# Designing a nanobody against a plant RWD domain

A methionine in a loop of the target lay at the heart of this site, with framework and CDR3 side chains of the starting nanobody (VHH) gathered around it. The target was an RWD domain-containing protein from flowering plants (Mesangiospermae).

Target sequence: MIDYAQEQEMEIEALQAILMDEFEEIDASDSGLNTSNRCFQITISPQEEDDEETSKVLLALVFAHTEKYPDEPPLLHVKSLKGISLEHLQALKQKLEEEASENLGMAMIYTLISSAKEWLDETFRQVVVEEVVETTKDDVR

Starting nanobody: EVQLVESGGGLVQTGDSLRLSCAASGSLSNIRSMAWFRQAPGKQRELVARVFSDGSTHYADFAKVRFTISRDTAKQTVYLQMSSLRPEDTAVYYCAVQDGLINYWGQGTQVTVSS

Predicted starting complex, target first:
Amino acid sequence: MIDYAQEQEMEIEALQAILMDEFEEIDASDSGLNTSNRCFQITISPQEEDDEETSKVLLALVFAHTEKYPDEPPLLHVKSLKGISLEHLQALKQKLEEEASENLGMAMIYTLISSAKEWLDETFRQVVVEEVVETTKDDVR
Amino acid sequence: EVQLVESGGGLVQTGDSLRLSCAASGSLSNIRSMAWFRQAPGKQRELVARVFSDGSTHYADFAKVRFTISRDTAKQTVYLQMSSLRPEDTAVYYCAVQDGLINYWGQGTQVTVSS
Repeated sequence: MIDYAQEQEMEIEALQAILMDEFEEIDASDSGLNTSNRCFQITISPQEEDDEETSKVLLALVFAHTEKYPDEPPLLHVKSLKGISLEHLQALKQKLEEEASENLGMAMIYTLISSAKEWLDETFRQVVVEEVVETTKDDVR
Repeated sequence: EVQLVESGGGLVQTGDSLRLSCAASGSLSNIRSMAWFRQAPGKQRELVARVFSDGSTHYADFAKVRFTISRDTAKQTVYLQMSSLRPEDTAVYYCAVQDGLINYWGQGTQVTVSS
């Protein structure tokens, strides 16, 4: 027998334990989700920048469980806390919604958080201009 | 590295039975659930059955009568016994394991049920 509420509560407890100050319950009116369900926000920075104060970008991932989660997708909203354009937020939201569909049946919020963190790292990686070494200009074909 | 390997798929006729197996290799320290999903051509992957660490189970409506999920905790193995197979059960069947908050997926095994 499936107890959706129990599975959802166990996920919340595990997320709180792992993420600590980066995970918080927020008022549904502040969530952007248009729901009366409990809403949560996770603050996410790129993997190479562990300190939120020094990060050039900072994402908020907001979620709420649906009644039959994880057999249904969660409600998701993404917003920029620092340095992320609307175009990037739209791309990330679409990516996360597609991934949620691929994970139905299993609790997935940590998977989505990890995906968002990896996406931020790849998308906003500060690339110091590598020296363009001209040792073999014809090797690439 | 955790790997899931499914076996037991194949070509069978309507009404036949099959037993799928999925063995997990690698270090899994906090298995919360093990599950079978399936994906037919052109459709989204869907849950078939799940077994939780306490032994409780959940089945999709189409599977409740004809399929049984079970596991061998000593071998980190989950099974799906499928009975009274129908052509609409034709799909790739995937094993999945939830270890803590991390989900692992197998590569899938083909089940084809002919008329």

Numbering ran sequentially along each chain, not by an antibody scheme. The methionine was target Met106, met by binder Phe37, Ala96, Gln98, Asn103 and Trp105. Binder Leu101 rested on a helical patch of target Ala14, Leu15, Ile18 and Tyr110, while binder Arg50 formed a salt bridge with target Glu7.

All structures and binding verdicts were predictions, untested by experiment. Each candidate carried replacements in the best nanobody so far, called the parent, and succeeded it only if predicted to be better.

## p.His58Tyr + p.Gly100Phe

The p.His58Tyr + p.Gly100Phe variant was predicted to bind far more strongly, and became the parent. In CDR2, His58 had touched target Ile2, whereas Tyr58 lay against target Met1 and hydrogen-bonded to its backbone. In CDR3, Phe100 reached target Ile18 and Tyr110 where glycine had made no lasting contact, plausibly burying more nonpolar surface. Hydrogen bonds appeared elsewhere in CDR3, although binder Arg50 lost its salt bridge. Neither replacement could be credited alone.

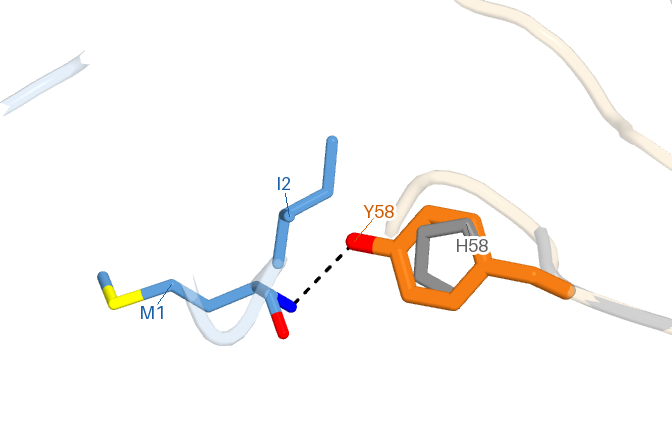
The p.His58Tyr site near target Met1 and Ile2, with the old binder laid onto the new pose (old side chain gray, new orange, target blue). The close-ups each come from a single predicted structure, whose polar contacts are dashed; the text goes by what most predictions agree on, which may be fewer bonds.

## p.Tyr58Trp + p.Phe100Trp + p.Asn103Tyr

Compared with the parent, p.Tyr58Trp + p.Phe100Trp + p.Asn103Tyr showed a large loss of predicted affinity. Binder Asn103 had hydrogen-bonded to target Asn103 and the backbone of target Ala107. The larger rings may have crowded the interface, but no reliable pose emerged to confirm this.

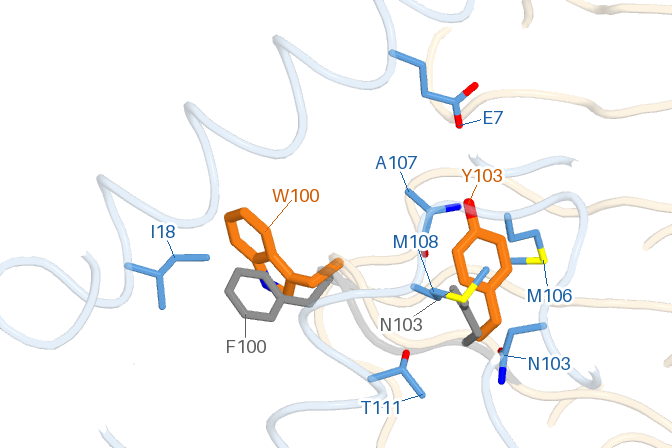
The p.Asn103Tyr + p.Phe100Trp sites, overlaid on the parent's pose near target Ile18, Asn103 and Met106.

## p.Gln98Val + p.Ile102Ser

The candidate p.Gln98Val + p.Ile102Ser was computed to be strongly affinity-reducing, and its placement was uncertain. In CDR3, Gln98 had hydrogen-bonded to the backbone of target Ala107, and Ile102 had leaned on target Tyr110. Valine lacks an amide and serine offers little nonpolar surface, so both contacts may have suffered.

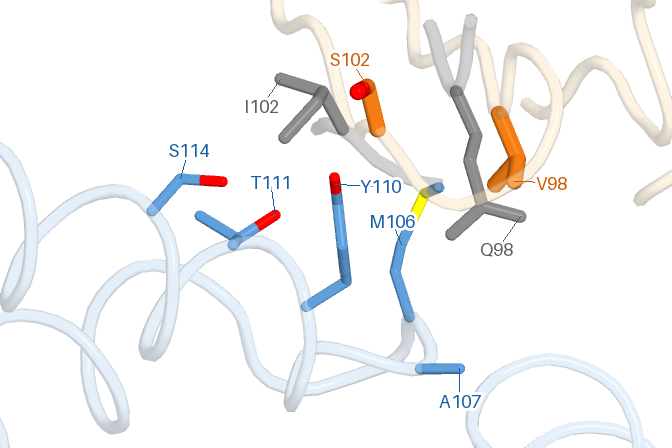
The p.Gln98Val + p.Ile102Ser sites beside target Met106, Ala107 and Tyr110.

## p.Phe100Met + p.Leu101Arg

For p.Phe100Met + p.Leu101Arg, the predicted binding outlook was strongly negative. Binder Met100 only grazed target Ile18. Binder Arg101 kept leucine's contact with target Tyr110 but lost target Ala14, Ile18 and the hydrogen bond to Thr111. A charge probably suited this nonpolar patch poorly.

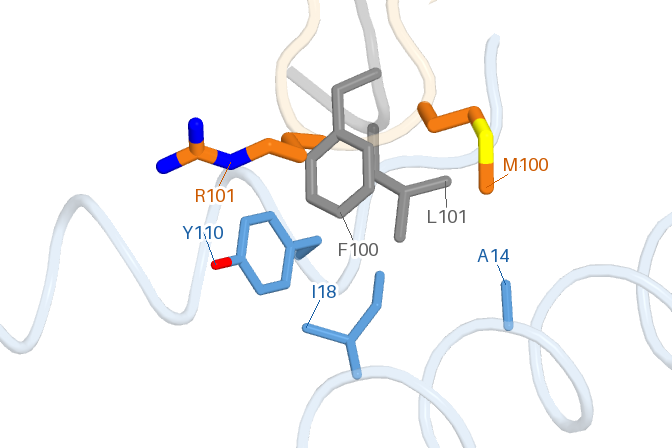
The p.Leu101Arg + p.Phe100Met sites facing target Ala14, Ile18 and Tyr110.

## p.Ala96Phe + p.Ile102Thr

When p.Ala96Phe + p.Ile102Thr was introduced, the computed verdict was severe impairment, without a dependable pose. Binder Ala96 had already touched target Met106, so a phenyl ring may have lacked room. Threonine also put a hydroxyl where binder Ile102 had met target Tyr110.

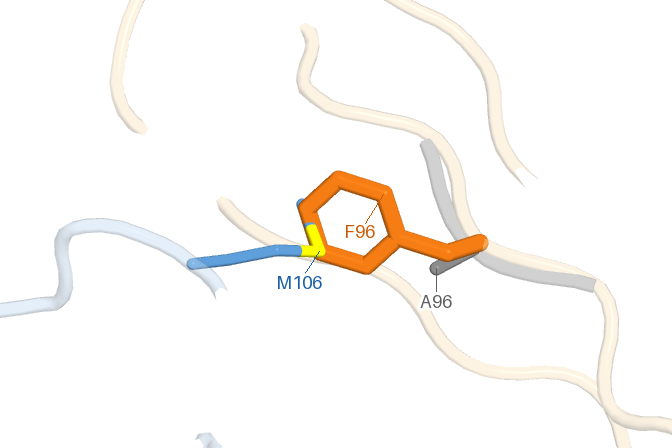
The p.Ala96Phe site, overlaid on the parent's pose beside target Met106.

## p.Gln98Ala + p.Phe100Tyr

The p.Gln98Ala + p.Phe100Tyr variant was expected to bind far less strongly. Binder Ala98 lost the hydrogen bond to target Ala107 and hardly reached Met106, while binder Tyr100 lay on target Ala14 and Ile18. The pose shifted, restoring the salt bridge to target Glu7 but breaking hydrogen bonds to target Asn103 and Thr111, apparently a poor exchange.

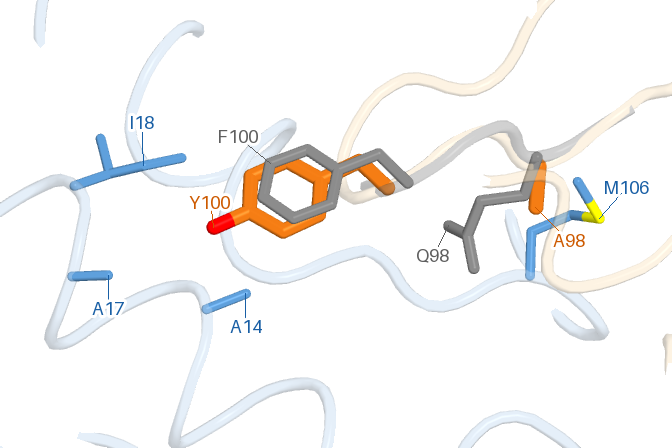
The p.Phe100Tyr + p.Gln98Ala sites near target Ala14, Ile18 and Met106, with the parent laid onto the new pose.

## p.Phe100Met + p.Asn103Ile

Relative to the parent, p.Phe100Met + p.Asn103Ile showed a steep drop in modelled affinity. Binder Ile103 still touched target Met106 but made none of asparagine's hydrogen bonds, and binder Met100 found no steady partner. The pose shifted, suggesting that the lost contacts had helped position CDR3.

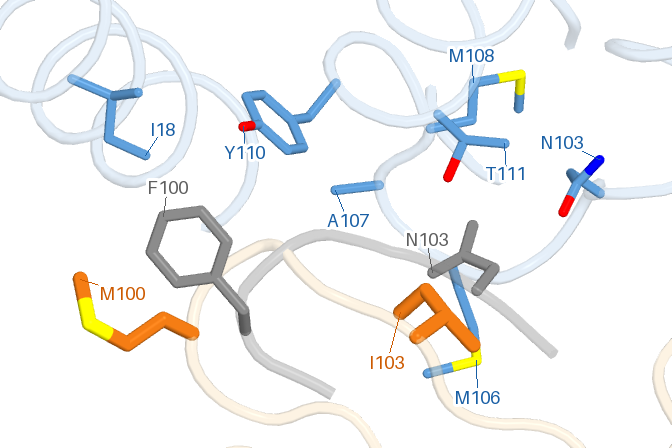
The p.Asn103Ile + p.Phe100Met sites among target Ile18, Asn103, Met106 and Thr111.

## p.Gln98Tyr + p.Phe100Thr

The prediction classed p.Gln98Tyr + p.Phe100Thr as sharply affinity-reducing. A bulky ring replaced the amide beside target Ala107, and a short polar side chain replaced the ring on target Ile18 and Tyr110. Either might have hurt, but the candidate could not be placed reliably.

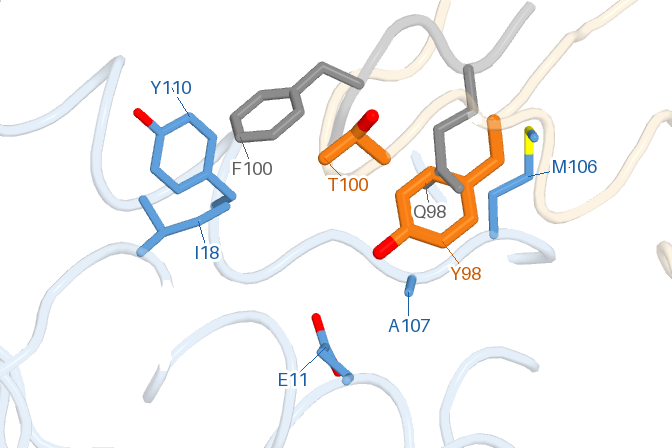
The p.Gln98Tyr + p.Phe100Thr sites near target Ile18, Met106, Ala107 and Tyr110.

## p.Arg50Ile + p.Tyr58Trp

The modelled outlook for p.Arg50Ile + p.Tyr58Trp was far worse, and its pose was unresolved. In CDR2, Arg50 and Tyr58 had hydrogen-bonded to the target backbone at Gly105 and Met1, respectively. Isoleucine's side chain cannot donate such a bond, and tryptophan holds its donor elsewhere, which may explain the loss.

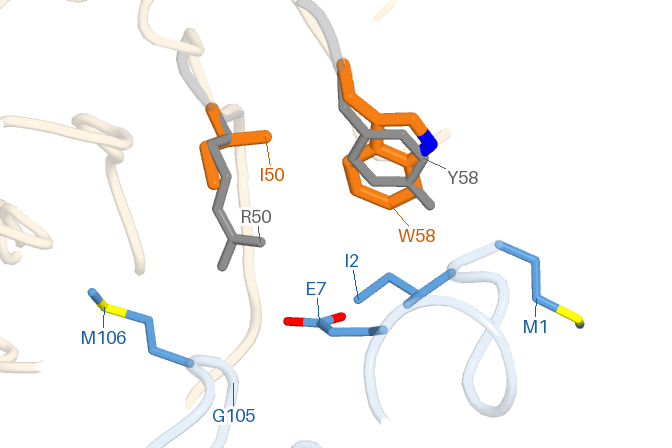
The p.Tyr58Trp + p.Arg50Ile sites, overlaid on the parent's pose near target Met1, Glu7 and Gly105.

## p.Phe100Pro + p.Leu101Met

With p.Phe100Pro + p.Leu101Met, the predicted verdict was essentially no change, so the parent stayed. Binder Pro100 gave up phenylalanine's packing, while binder Met101 kept leucine's contacts and added target Leu15. The flexible, nonpolar methionine may have offset the missing ring.

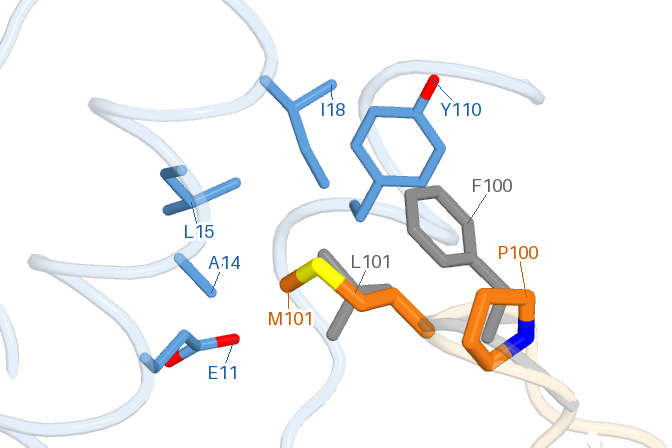
The p.Leu101Met + p.Phe100Pro sites facing target Ala14, Leu15, Ile18 and Tyr110.

## p.Ser33Leu + p.Tyr58Thr

The p.Ser33Leu + p.Tyr58Thr variant was predicted to bind more strongly, and became the parent. In CDR1, Leu33 reached target Met106 where serine had lacked a steady contact. Binder Thr58 lost tyrosine's hydrogen bond and only brushed target Met1 and Ile2. Among other changes, binder Arg50 gained a salt bridge with target Asp71, and binder Gln98 left target Met106. The new packing and charge pairing plausibly outweighed the losses.

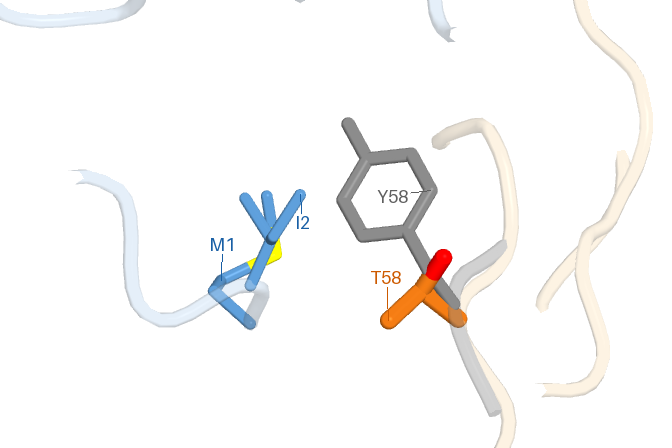
The p.Tyr58Thr site beside target Met1 and Ile2, with the old binder laid onto the new pose.

## p.Arg50Leu + p.Leu101Lys

Against the new parent, p.Arg50Leu + p.Leu101Lys showed a large loss of computed affinity and gave no trustworthy pose. Binder Leu50 could not reproduce arginine's polar bonds to target Asp71 and Gly105. Binder Lys101 brought a probably unwelcome charge where leucine had covered target Ala14, Leu15 and Tyr110.

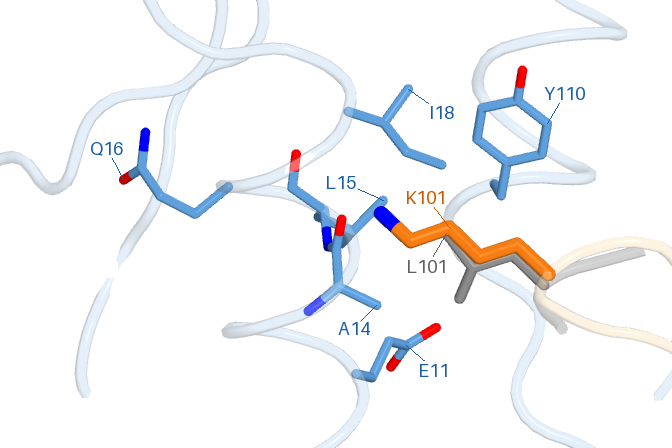
The p.Leu101Lys site, overlaid on the parent's pose near target Ala14, Leu15 and Tyr110.

## p.Thr58Met + p.Ala96Tyr + p.Leu101Ile

The candidate p.Thr58Met + p.Ala96Tyr + p.Leu101Ile was predicted to be strongly affinity-reducing. Binder Thr58 had only skimmed the target's N-terminus, while binder Ala96 and Leu101 had met target Met106 and the helical patch, respectively. Crowding by tyrosine was a plausible cause, though no convincing pose supported any one explanation.

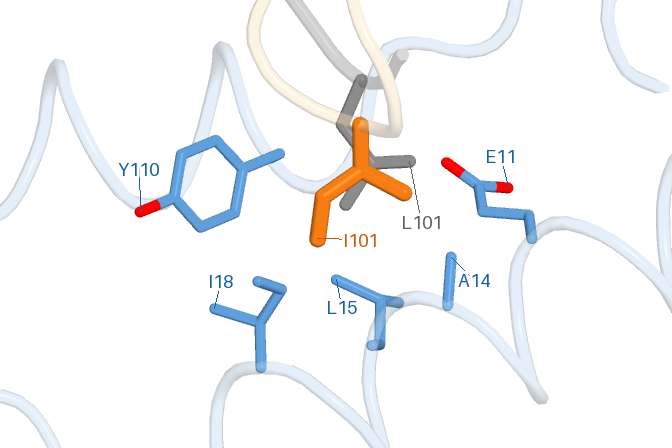
The p.Leu101Ile site beside target Ala14, Leu15, Ile18 and Tyr110.

## p.Phe52Met + p.Gln98Leu

For p.Phe52Met + p.Gln98Leu, the expected binding outlook was negative. In CDR2, Phe52 had touched target Ile2, whereas Met52 lay against target Glu7. Binder Leu98 lost the hydrogen bond to target Ala107 and scarcely met that loop. A new hydrogen bond between binder Asn103 and target Thr111 apparently did not compensate.

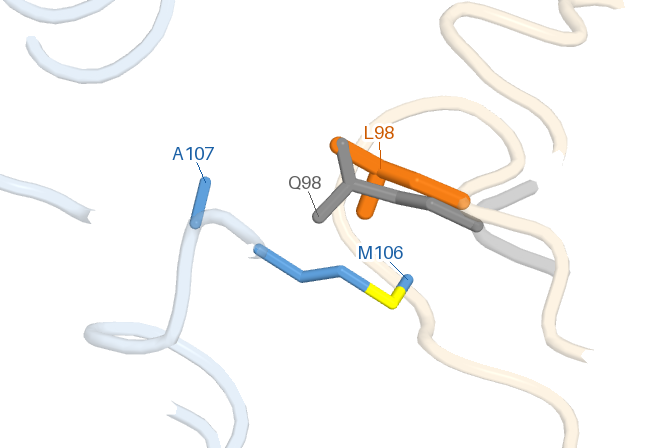
The p.Gln98Leu site beside target Met106 and Ala107.

## p.Arg32His + p.Leu101Met + p.Asn103His

When p.Arg32His + p.Leu101Met + p.Asn103His was introduced, the computed verdict was improvement, and this candidate became the parent. In CDR1, His32 exchanged arginine's salt bridge with target Glu7 for a hydrogen bond and packing. Binder Met101 kept target Ala14 and Tyr110 and traded Leu15 for Glu11.

Binder His103 retained asparagine's contacts, adding hydrogen bonds to target Asn103 and Thr111 and packing against target Asn103 and Met108. A polar ring seemed well matched to this mixed surface, although its contribution was not isolated. Binder Arg45 also gained a salt bridge with target Glu102, while binder Gln98 lost its hydrogen bond.

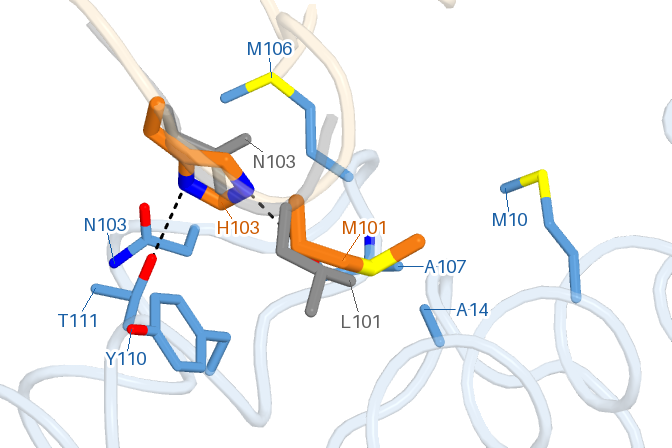
The p.Asn103His + p.Leu101Met sites among target Ala14, Asn103, Met106, Tyr110 and Thr111.

## p.Arg50Lys + p.Tyr59Arg

The p.Arg50Lys + p.Tyr59Arg variant was predicted to bind far less strongly. Binder Lys50 kept the hydrogen bond to target Gly105 but paired with target Glu7 instead of Asp71, and binder His32 lost its hold on that glutamate. Binder position 59 made no steady contact before or after. Keeping the positive charge was apparently not enough to preserve the polar network.

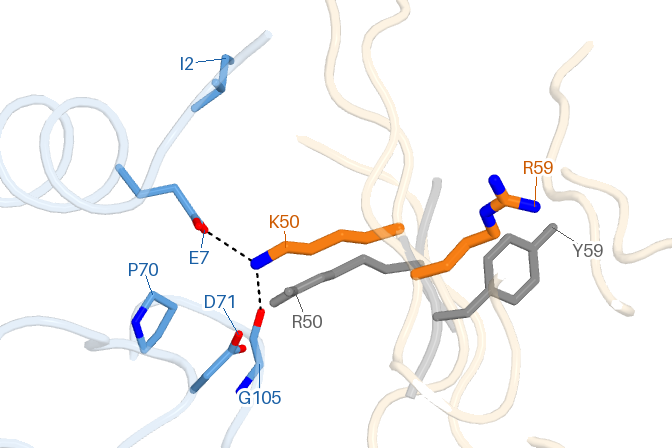
The p.Arg50Lys + p.Tyr59Arg sites with target Glu7, Asp71 and Gly105.

## p.Arg50Gly + p.Phe52Asp + p.Phe100Leu

Compared with the parent, p.Arg50Gly + p.Phe52Asp + p.Phe100Leu showed a large fall in predicted affinity, with an uncertain pose. It removed the arginine paired with target Asp71 and the rings resting on target Ile2, Ala14 and Ile18. The new aspartate may also have been repelled by nearby target acids.

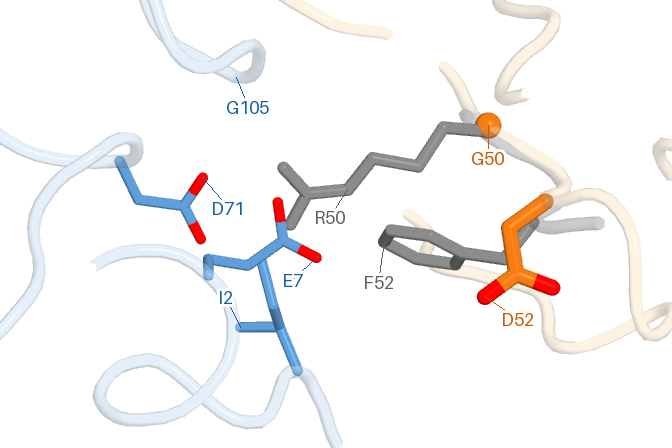
The p.Arg50Gly + p.Phe52Asp sites, overlaid on the parent's pose near target Ile2, Glu7 and Asp71.

## p.Phe52Val + p.Ala96Leu

The candidate p.Phe52Val + p.Ala96Leu was modelled as strongly affinity-reducing. It adopted a different pose, in which binder Val52 lost target Ile2 and binder Leu96 met target Ala14 instead of Met106. The original pose may have had no room for leucine.

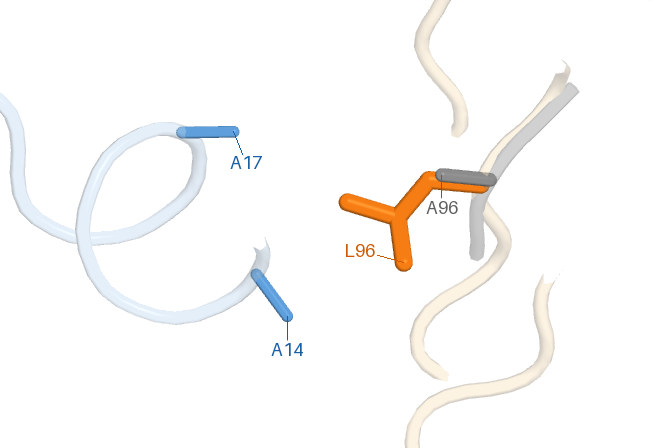
The p.Ala96Leu site near target Ala14 and Ala17, with the parent laid onto the new pose.

## The resulting design

The best design, predicted to bind far better than the starting nanobody, differed from it by p.Arg32His + p.Ser33Leu + p.His58Thr + p.Gly100Phe + p.Leu101Met + p.Asn103His.

Final sequence: EVQLVESGGGLVQTGDSLRLSCAASGSLSNIHLMAWFRQAPGKQRELVARVFSDGSTTYADFAKVRFTISRDTAKQTVYLQMSSLRPEDTAVYYCAVQDFMIHYWGQGTQVTVSS

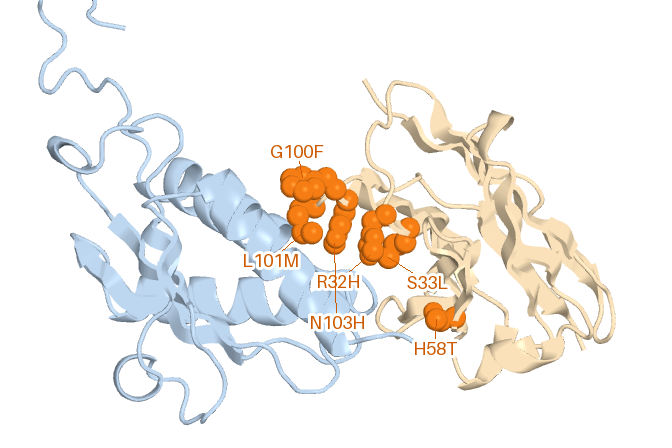
The final complex, with the target pale blue, the binder pale orange and side chains differing from the start as orange spheres.

## What the target asked of a binder

Because replacements always came in groups, the preferences at single positions remained inferences. The predictions favored nonpolar walls around target Met106, built from binder Leu33, Phe37, Trp105 and a small Ala96. On the helical patch, they favored leucine or methionine at binder position 101, flanked by Ile102 and Phe100, although Pro100 was tolerated alongside Met101.

Around this core, they favored binder Arg50 for target Asp71 and Gly105, binder His32 for target Glu7, and binder Phe52 for target Ile2. Binder position 103 fared best with a side chain able both to pack and to hydrogen-bond, such as histidine. In the combinations tried, the predictions disfavored bulk at binder position 96, positive charge at 101, small polar residues at 102, and every replacement of Arg50, Phe52 or Gln98.